Engineer: The target is a helix-turn-helix transcriptional regulator from Pseudomonadota: MTTCCEAKESTVAPAIDADELALLCKALAHPARVELLNYLSAFGACYFGSLTDVLPLAASTISQHVSVLKQAGLITGSANEQRVYYCVNAERLAQLKQMIANL

The starting nanobody, numbered sequentially along its chain: EVQLVESGGGVVQPGGSLRLSCVASRISSGLYIMAWYRQTPGNQRDWLATIFNDGRTYYADSVKGRFTVSRDNAKNTVYLQMNSLRPEDTALYYCRDLVTDYWGQGTLVTVSS

Predicted complex (target, then binder):
Amino acid sequence: MTTCCEAKESTVAPAIDADELALLCKALAHPARVELLNYLSAFGACYFGSLTDVLPLAASTISQHVSVLKQAGLITGSANEQRVYYCVNAERLAQLKQMIANL
Amino acid sequence: EVQLVESGGGVVQPGGSLRLSCVASRISSGLYIMAWYRQTPGNQRDWLATIFNDGRTYYADSVKGRFTVSRDNAKNTVYLQMNSLRPEDTALYYCRDLVTDYWGQGTLVTVSS
């Protein structure tokens, strides 16, 4: 005896932007950058201070990691003599979470 | 492989403007997420700006408000409009495809009186 599944209206999710997801995943494809983003996310606001207090890495190496996160749009901030601060781009992070959930 | 070719560099006086172009060739699917960098001798390449497929942009603090990145997908071209140029903007300027990590050859910008 055949059981028939009811046809249900469905909303087709928007296609995932593969370029965007790939960029965001690549930006996080290093343990130091995952740790950085996780640490900064915990504040809910901008972190004021040196990231050398957060990671056991040389300042130049941390700068390289920060640049990768910035160019992907995951963080913003400044680290010049007048200002040292870092903020998570919450909208961008939410975008990443949504894209991952829709895989 | 992707070839990225920068152009539009040159000599300009302080306060002047230049527009750099980055043309992508041998791309089967067009431009991806593109970025501009610059480099002075003995230093790492500094990130300046990123432009996404949908036109969203991010800028480094050092150039925000003076530089504008844009794209023309029909021409497979990304532009960097540089205004209010200063001597410290003198550098070799590169474009980069952030998805494939390919770099262009660079175009030299010299800001001097």
């Amino acid at each position: 005896m055949t059981t028939c599944c009811e046809a249900k209206e469905s909303t087709v999710a928007p296609a995932i932007d593969a370029d965007e997801l790939a960029l965001l995943c690549k930006a996080l494809a290093h343990p130091a950058r995952v740790e950085l983003l996780n640490y900064l996310s915990a504040f809910g606001a901008c972190y004021f201070g040196s990231l050398t207090d957060v990671l056991p890495l040389a300042a130049s190496t941390i700068s390289q990691h920060v640049s990768v996160l910035k160019q992907a749009g995951l963080i913003t901030g400044s680290a010049n003599e007048q200002r040292v601060y870092y903020c998570v781009n919450a909208e961008r992070l939410a975008q990443l979470k949504q894209m991952i959930a829709n895989l | 492989e992707v070839q990225l070719v920068e152009s539009g560099g040159g000599v300009v006086q302080p306060g002047g403007s230049l527009r750099l172009s980055c043309v992508a060739s041998r791309i089967s699917s067009g431009l991806y997420i593109m970025a501009w960098y610059r480099q002075t001798p003995g230093n790492q390449r500094d990130w300046l700006a990123t432009i996404f497929n949908d036109g969203r942009t991010y800028y480094a603090d050092s150039v925000k408000g003076r530089f504008t990145v844009s794209r023309d997908n029909a021409k497979n071209t990304v532009y960097l409009q540089m205004n209010s140029l200063r001597p410290e903007d003198t550098a070799l300027y590169y474009c980069r495809d952030l998805v494939t990590d390919y770099w262009g050859q660079g175009t030299l910008v010299t800001v001097s009186s």

Analyst: All structures and outcomes here are model predictions, and none comes from an experiment.

Engineer: What does Y32F+F52Y+R56K do to predicted binding?

Analyst: Decline. In the starting design, our reference, binder Y32 in CDR1 rests on target D19. In CDR2, F52 lies against target E20, L23 and R92, and R56 forms a salt bridge with E20. The variant has no reliable pose, so the contacts cannot explain why such mild changes hurt.

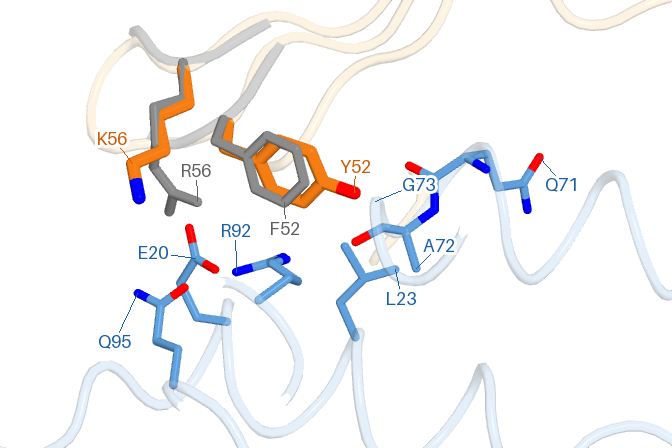
F52Y and R56K laid onto the reference pose near target E20, L23 and R92, with old side chains gray, new ones orange and target residues blue. Throughout, dashed lines are the polar contacts of just the one model drawn; the description keeps to bonds found in a majority of the models.

Engineer: Is T50H+R56D+D101N predicted to enhance affinity, reduce it or be neutral?

Analyst: Reduce it. Binder T50 in CDR2 hydrogen-bonds to the target's Q71 backbone, and D101 in CDR3 pairs with target K26. The variant cannot be placed confidently, but reversing the charge facing E20 and neutralising the one facing K26 plausibly costs both salt bridges.

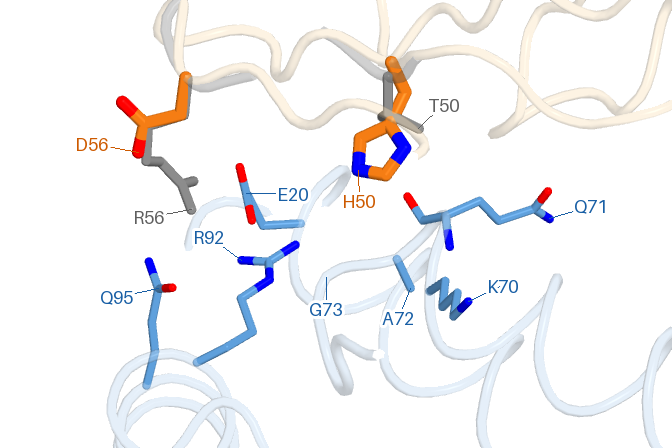
T50H and R56D overlaid on the reference pose, with target E20, Q71 and R92.

Engineer: Does T50D+Y58F+R96Y leave modelled binding better or worse than the reference?

Analyst: Worse. Binder Y58 in CDR2 covers target loop residue G73, while R96 in CDR3 only grazes Q71. The new pose is uncertain. Aspartate at 50 could be a poor partner for a backbone carbonyl, though any of these mutations may be responsible.

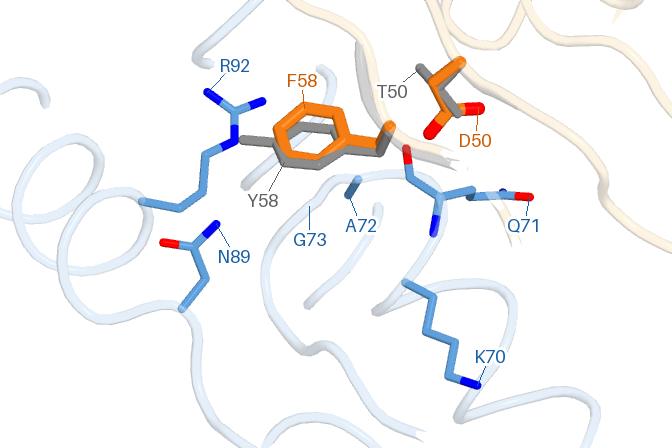
Y58F and T50D on the reference pose, beside target Q71, A72 and G73.

Engineer: What is the predicted binding consequence of Y32W+T50S?

Analyst: A decline. Tryptophan enlarges the ring beside target D19, and serine keeps the hydroxyl facing Q71 but drops a methyl group. Without a dependable pose, crowding at one site cannot be told from lost packing at the other.

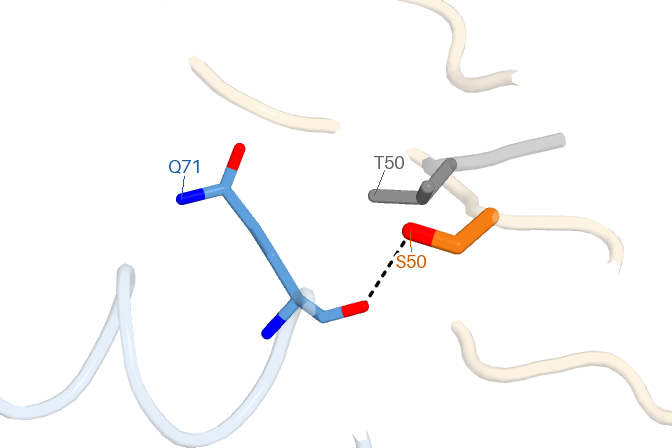
T50S beside target Q71.

Engineer: How would you categorise N53D?

Analyst: Affinity-reducing, by prediction. Binder N53 in CDR2 just brushes target D19. The variant's contacts are unresolved, but aspartate has nearly the same shape, so I suspect repulsion from the target's acidic D17, D19 and E20.

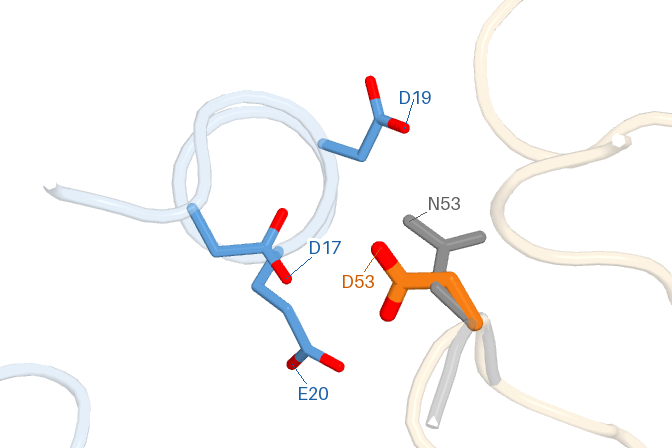
N53D superimposed on the reference pose, near target D17, D19 and E20.

Engineer: Is T50K expected to bind better or worse?

Analyst: Worse, with no convincing pose. Lysine probably reaches too far to reproduce threonine's close hydrogen bond to the target's Q71 backbone. This time the loss belongs to position 50 alone.

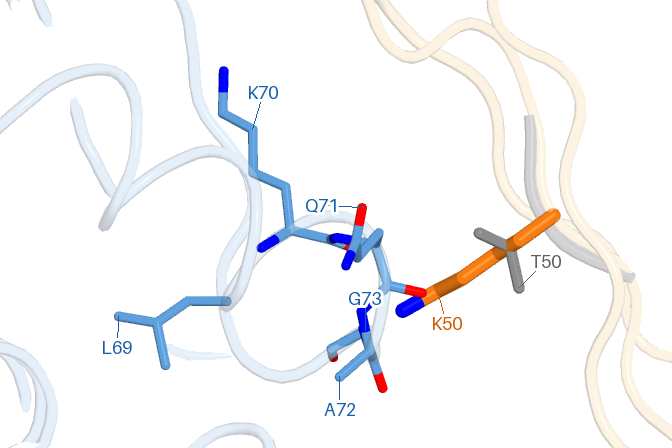
T50K on the reference pose, beside target K70, Q71 and A72.

Engineer: Give me a verdict on the predicted effect of F52L+V99L+D101G.

Analyst: Decline. Binder V99 in CDR3 sits against target D19, and its backbone hydrogen-bonds to K26. No clear arrangement emerges for the variant. Glycine cannot keep D101's salt bridge to K26 and may loosen the loop, but the leucines' effects are mixed in.

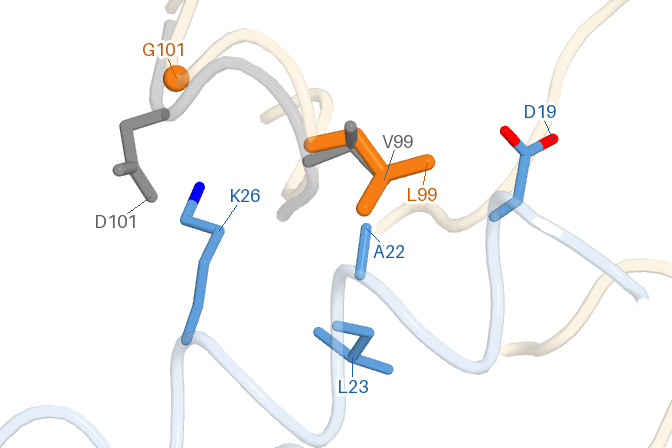
V99L and D101G, with target D19, L23 and K26.

Engineer: Which affinity category does the prediction give I33R+R56Y+Y58H?

Analyst: Affinity-reducing. Binder I33 in CDR1 nestles against target D19, E20 and L23 on one helix. The variant's placement is unclear. Arginine might suit the acids but not the leucine, and tyrosine at 56 gives up the charge that pairs with E20.

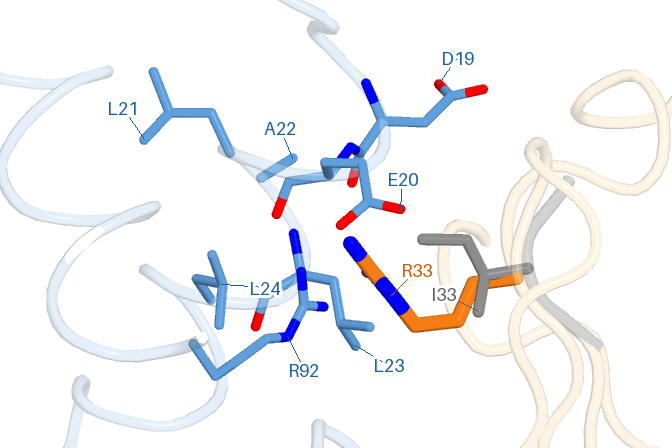
I33R overlaid on the reference pose, among target D19, E20 and L23.

Engineer: And Y58R: better or worse in the model?

Analyst: Worse. It replaces the ring over target G73 with a flexible, charged side chain. No trustworthy pose results, but an uncharged group may suit this patch better, especially with target R92 nearby.

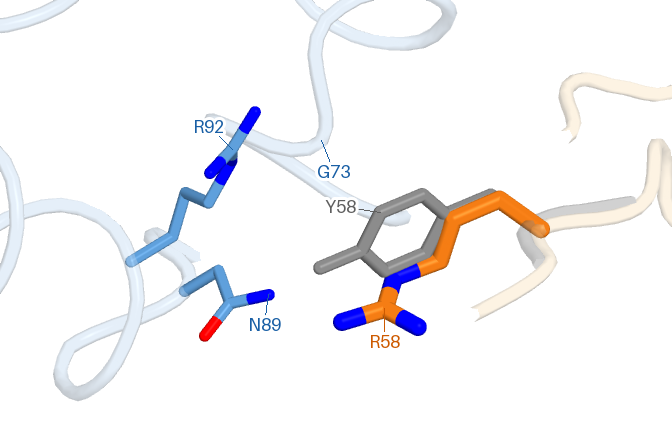
Y58R laid onto the reference pose, with target G73, N89 and R92.

Engineer: What happens to predicted binding with F52L alone?

Analyst: Improvement, making it the new reference. Leucine keeps the contact with target R92 but lets go of E20 and L23, while binder framework residue Y37 gains packing against Q71. Removing the rigid ring may let the surfaces settle together. It also suggests that V99L, D101G or both drove the earlier loss.

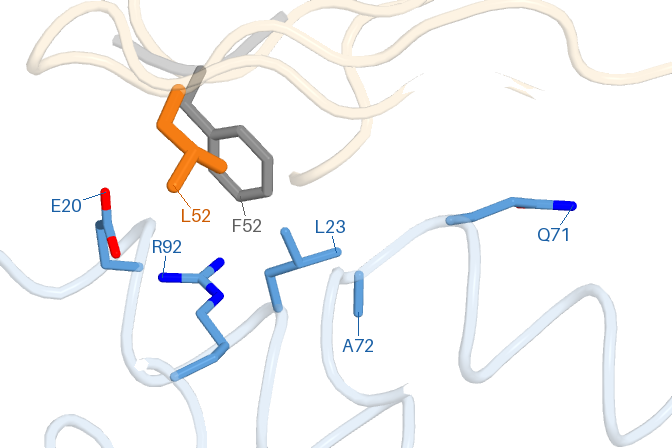
F52L, with target E20, L23 and R92.

Engineer: How do you classify L52R+Y58N?

Analyst: Strongly affinity-reducing, as predicted, and the pose is undetermined. Binder L52 lies against target R92, so arginine could bring like charges together. Asparagine also offers less surface to cover G73.

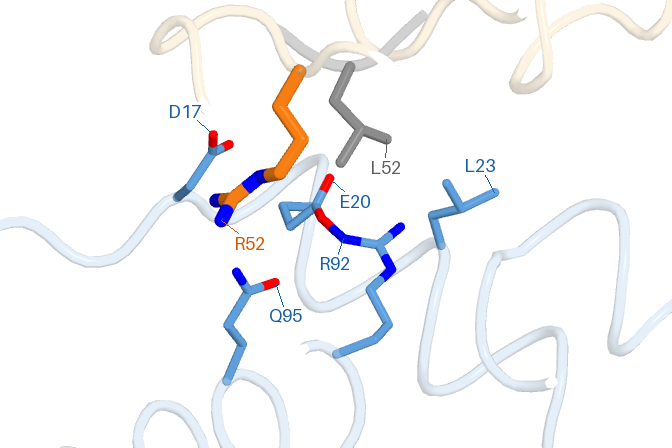
L52R near target E20, L23 and R92.

Engineer: Does Y58L+V99I compute as better or worse than the reference?

Analyst: Better, and both mutations carry forward. Binder L58 still covers target G73, so a ring is not required. I99 keeps the D19 contact and the backbone bond to K26, and also reaches L23. Binder N53 gains packing on D17 and a backbone hydrogen bond with E20, while Y37 loses its packing on Q71. Extra hydrophobic contact plausibly helps, but neither mutation is tested alone.

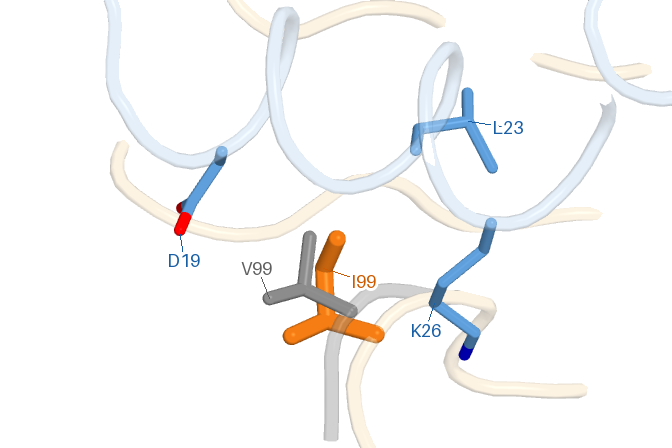
V99I beside target D19, L23 and K26.

Engineer: Sum up the predicted effect of Y32R+I33T+I99K.

Analyst: A large decline, without a credible pose. Binder Y32 now only skims target D19, but both isoleucines contact L23. Making them polar probably strips that leucine's cover, and lysine at 99 adds positive charge near target K26.

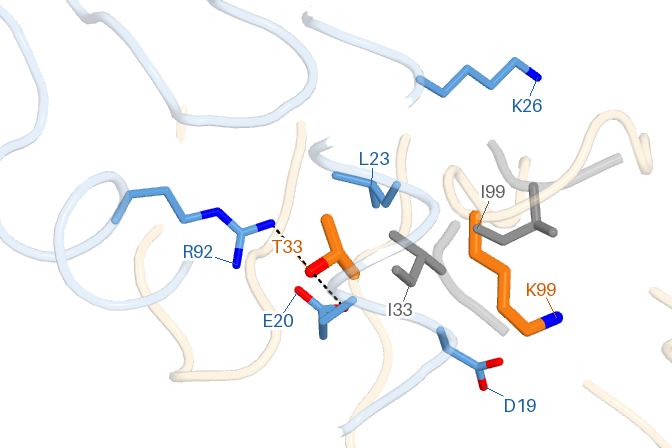
I33T and I99K, with target D19, L23 and K26.

Engineer: Where does R96K+L98Y fall for predicted affinity?

Analyst: Sharply reducing. Binder L98 in CDR3 rests on target L23 and bonds to K26 through its backbone. The geometry is uncertain, but tyrosine may be too bulky there. R96K keeps its charge at a marginal contact with Q71, though I cannot clear it.

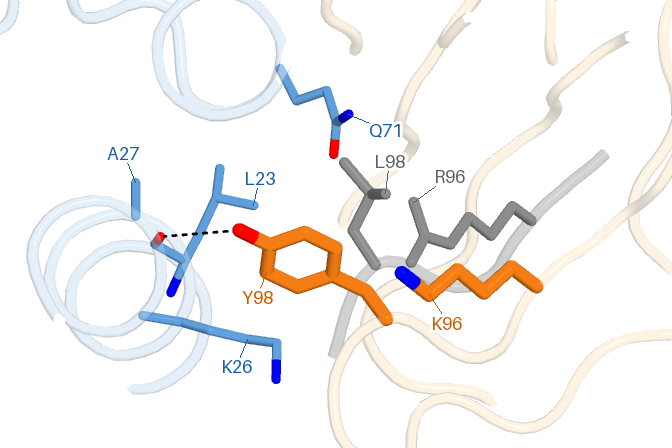
L98Y and R96K near target L23, K26 and Q71.

Engineer: Is I33F+I99R expected to do better or worse?

Analyst: Far worse, and it finds no well-defined position. Both isoleucines beside target D19 and L23 give way to larger residues. The ring may crowd the helix, and arginine may be repelled by target K26.

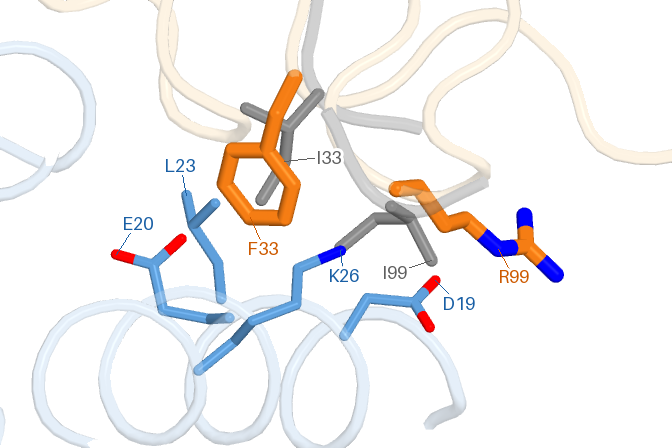
I33F and I99R, with target D19, L23 and K26.

Engineer: A verdict on the modelled consequence of L52M+R96I+L98V?

Analyst: Improvement, and this becomes the reference. Binder L52 has been touching target E20 and R92, whereas methionine keeps only E20. I96, like the arginine, hardly reaches Q71. V98 moves onto Q71, giving up leucine's L23 contact and backbone bond to K26.

In the binder's framework, Y37 regains packing on Q71, and Q44 meets target S60 and Q64. Meanwhile binder I33 loses E20, and N53 loses D17. The binder seems to lean toward the Q71 helix, a shift I cannot credit to one mutation.

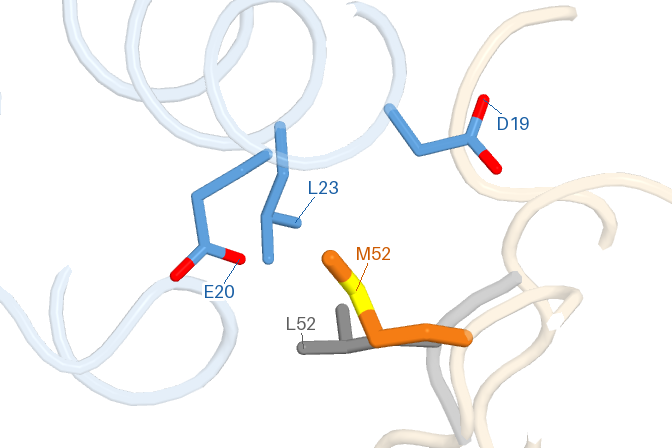
L52M, with the earlier binder laid onto the new pose beside target D19, E20 and L23.

Engineer: What category is predicted for A35T+N53Y+I99L?

Analyst: Strongly affinity-reducing. Binder A35 in CDR1 and N53 have only glancing contacts, with target Q71 and D19 respectively, while I99 now rests on A22. The variant has no secure pose. Larger residues at 35 and 53 may not fit, or leucine's different branching may disturb the backbone bond to K26.

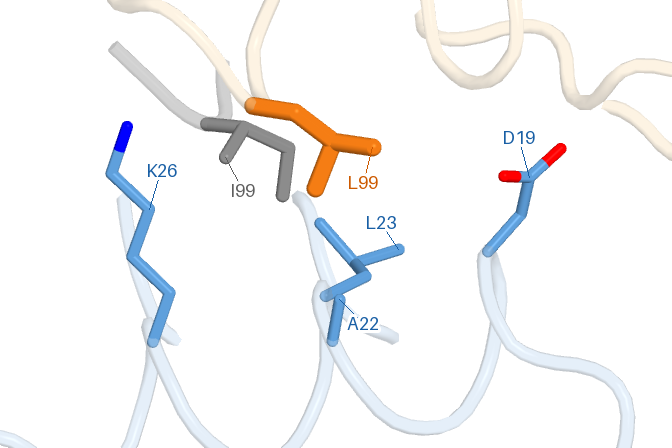
I99L near target A22, L23 and K26.

Engineer: Does A35D+I99F leave predicted binding better or worse?

Analyst: Much worse, with the new contacts unknown. Aspartate could bury a charge near target Q71, and phenylalanine may be too large against A22.

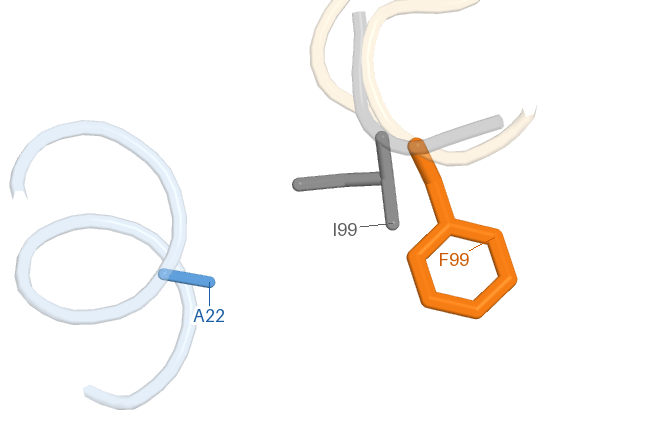
I99F overlaid on the reference pose, beside target A22.

Engineer: Which design is best overall?

Analyst: The one carrying F52M+Y58L+R96I+L98V+V99I relative to the start. It is predicted to bind far better, with moderate confidence in its interface: EVQLVESGGGVVQPGGSLRLSCVASRISSGLYIMAWYRQTPGNQRDWLATIMNDGRTLYADSVKGRFTVSRDNAKNTVYLQMNSLRPEDTALYYCIDVITDYWGQGTLVTVSS

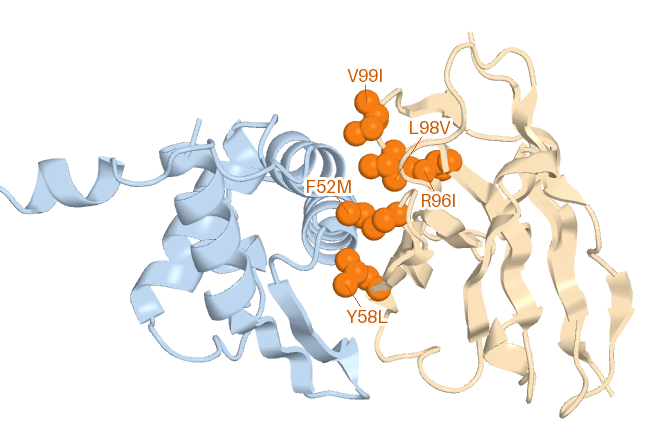
The final complex, target pale blue and binder pale orange, with side chains that differ from the start as orange spheres.

Engineer: What does this target want from a binder?

Analyst: The predictions favor compact hydrophobic residues against the helix spanning target D19 to K26, with complementary charges at either end. Binder I33 covers D19 and L23, M52 meets E20, and I99 covers A22 while its backbone bonds to K26. Binder R56 pairs with D17 and E20, and D101 with K26.

On the other helix, target Q71 is the hub. It hydrogen-bonds to binder Y37 and T50 and contacts W47 and V98. Binder Q44 lies along S60, S63 and Q64, and L58 rests on A72.

The predictions favor keeping threonine at binder position 50, flexible nonpolar side chains at 52, leucine at 58 and beta-branched ones at 33 and 99. They disfavor lysine at 50, aspartate at 53 and arginine at 58, each tested alone. With less certainty, since the evidence comes from combinations, they also argue against giving up the salt bridges, adding rings at 33, 98 or 99, and putting positive charge at 52 or 99.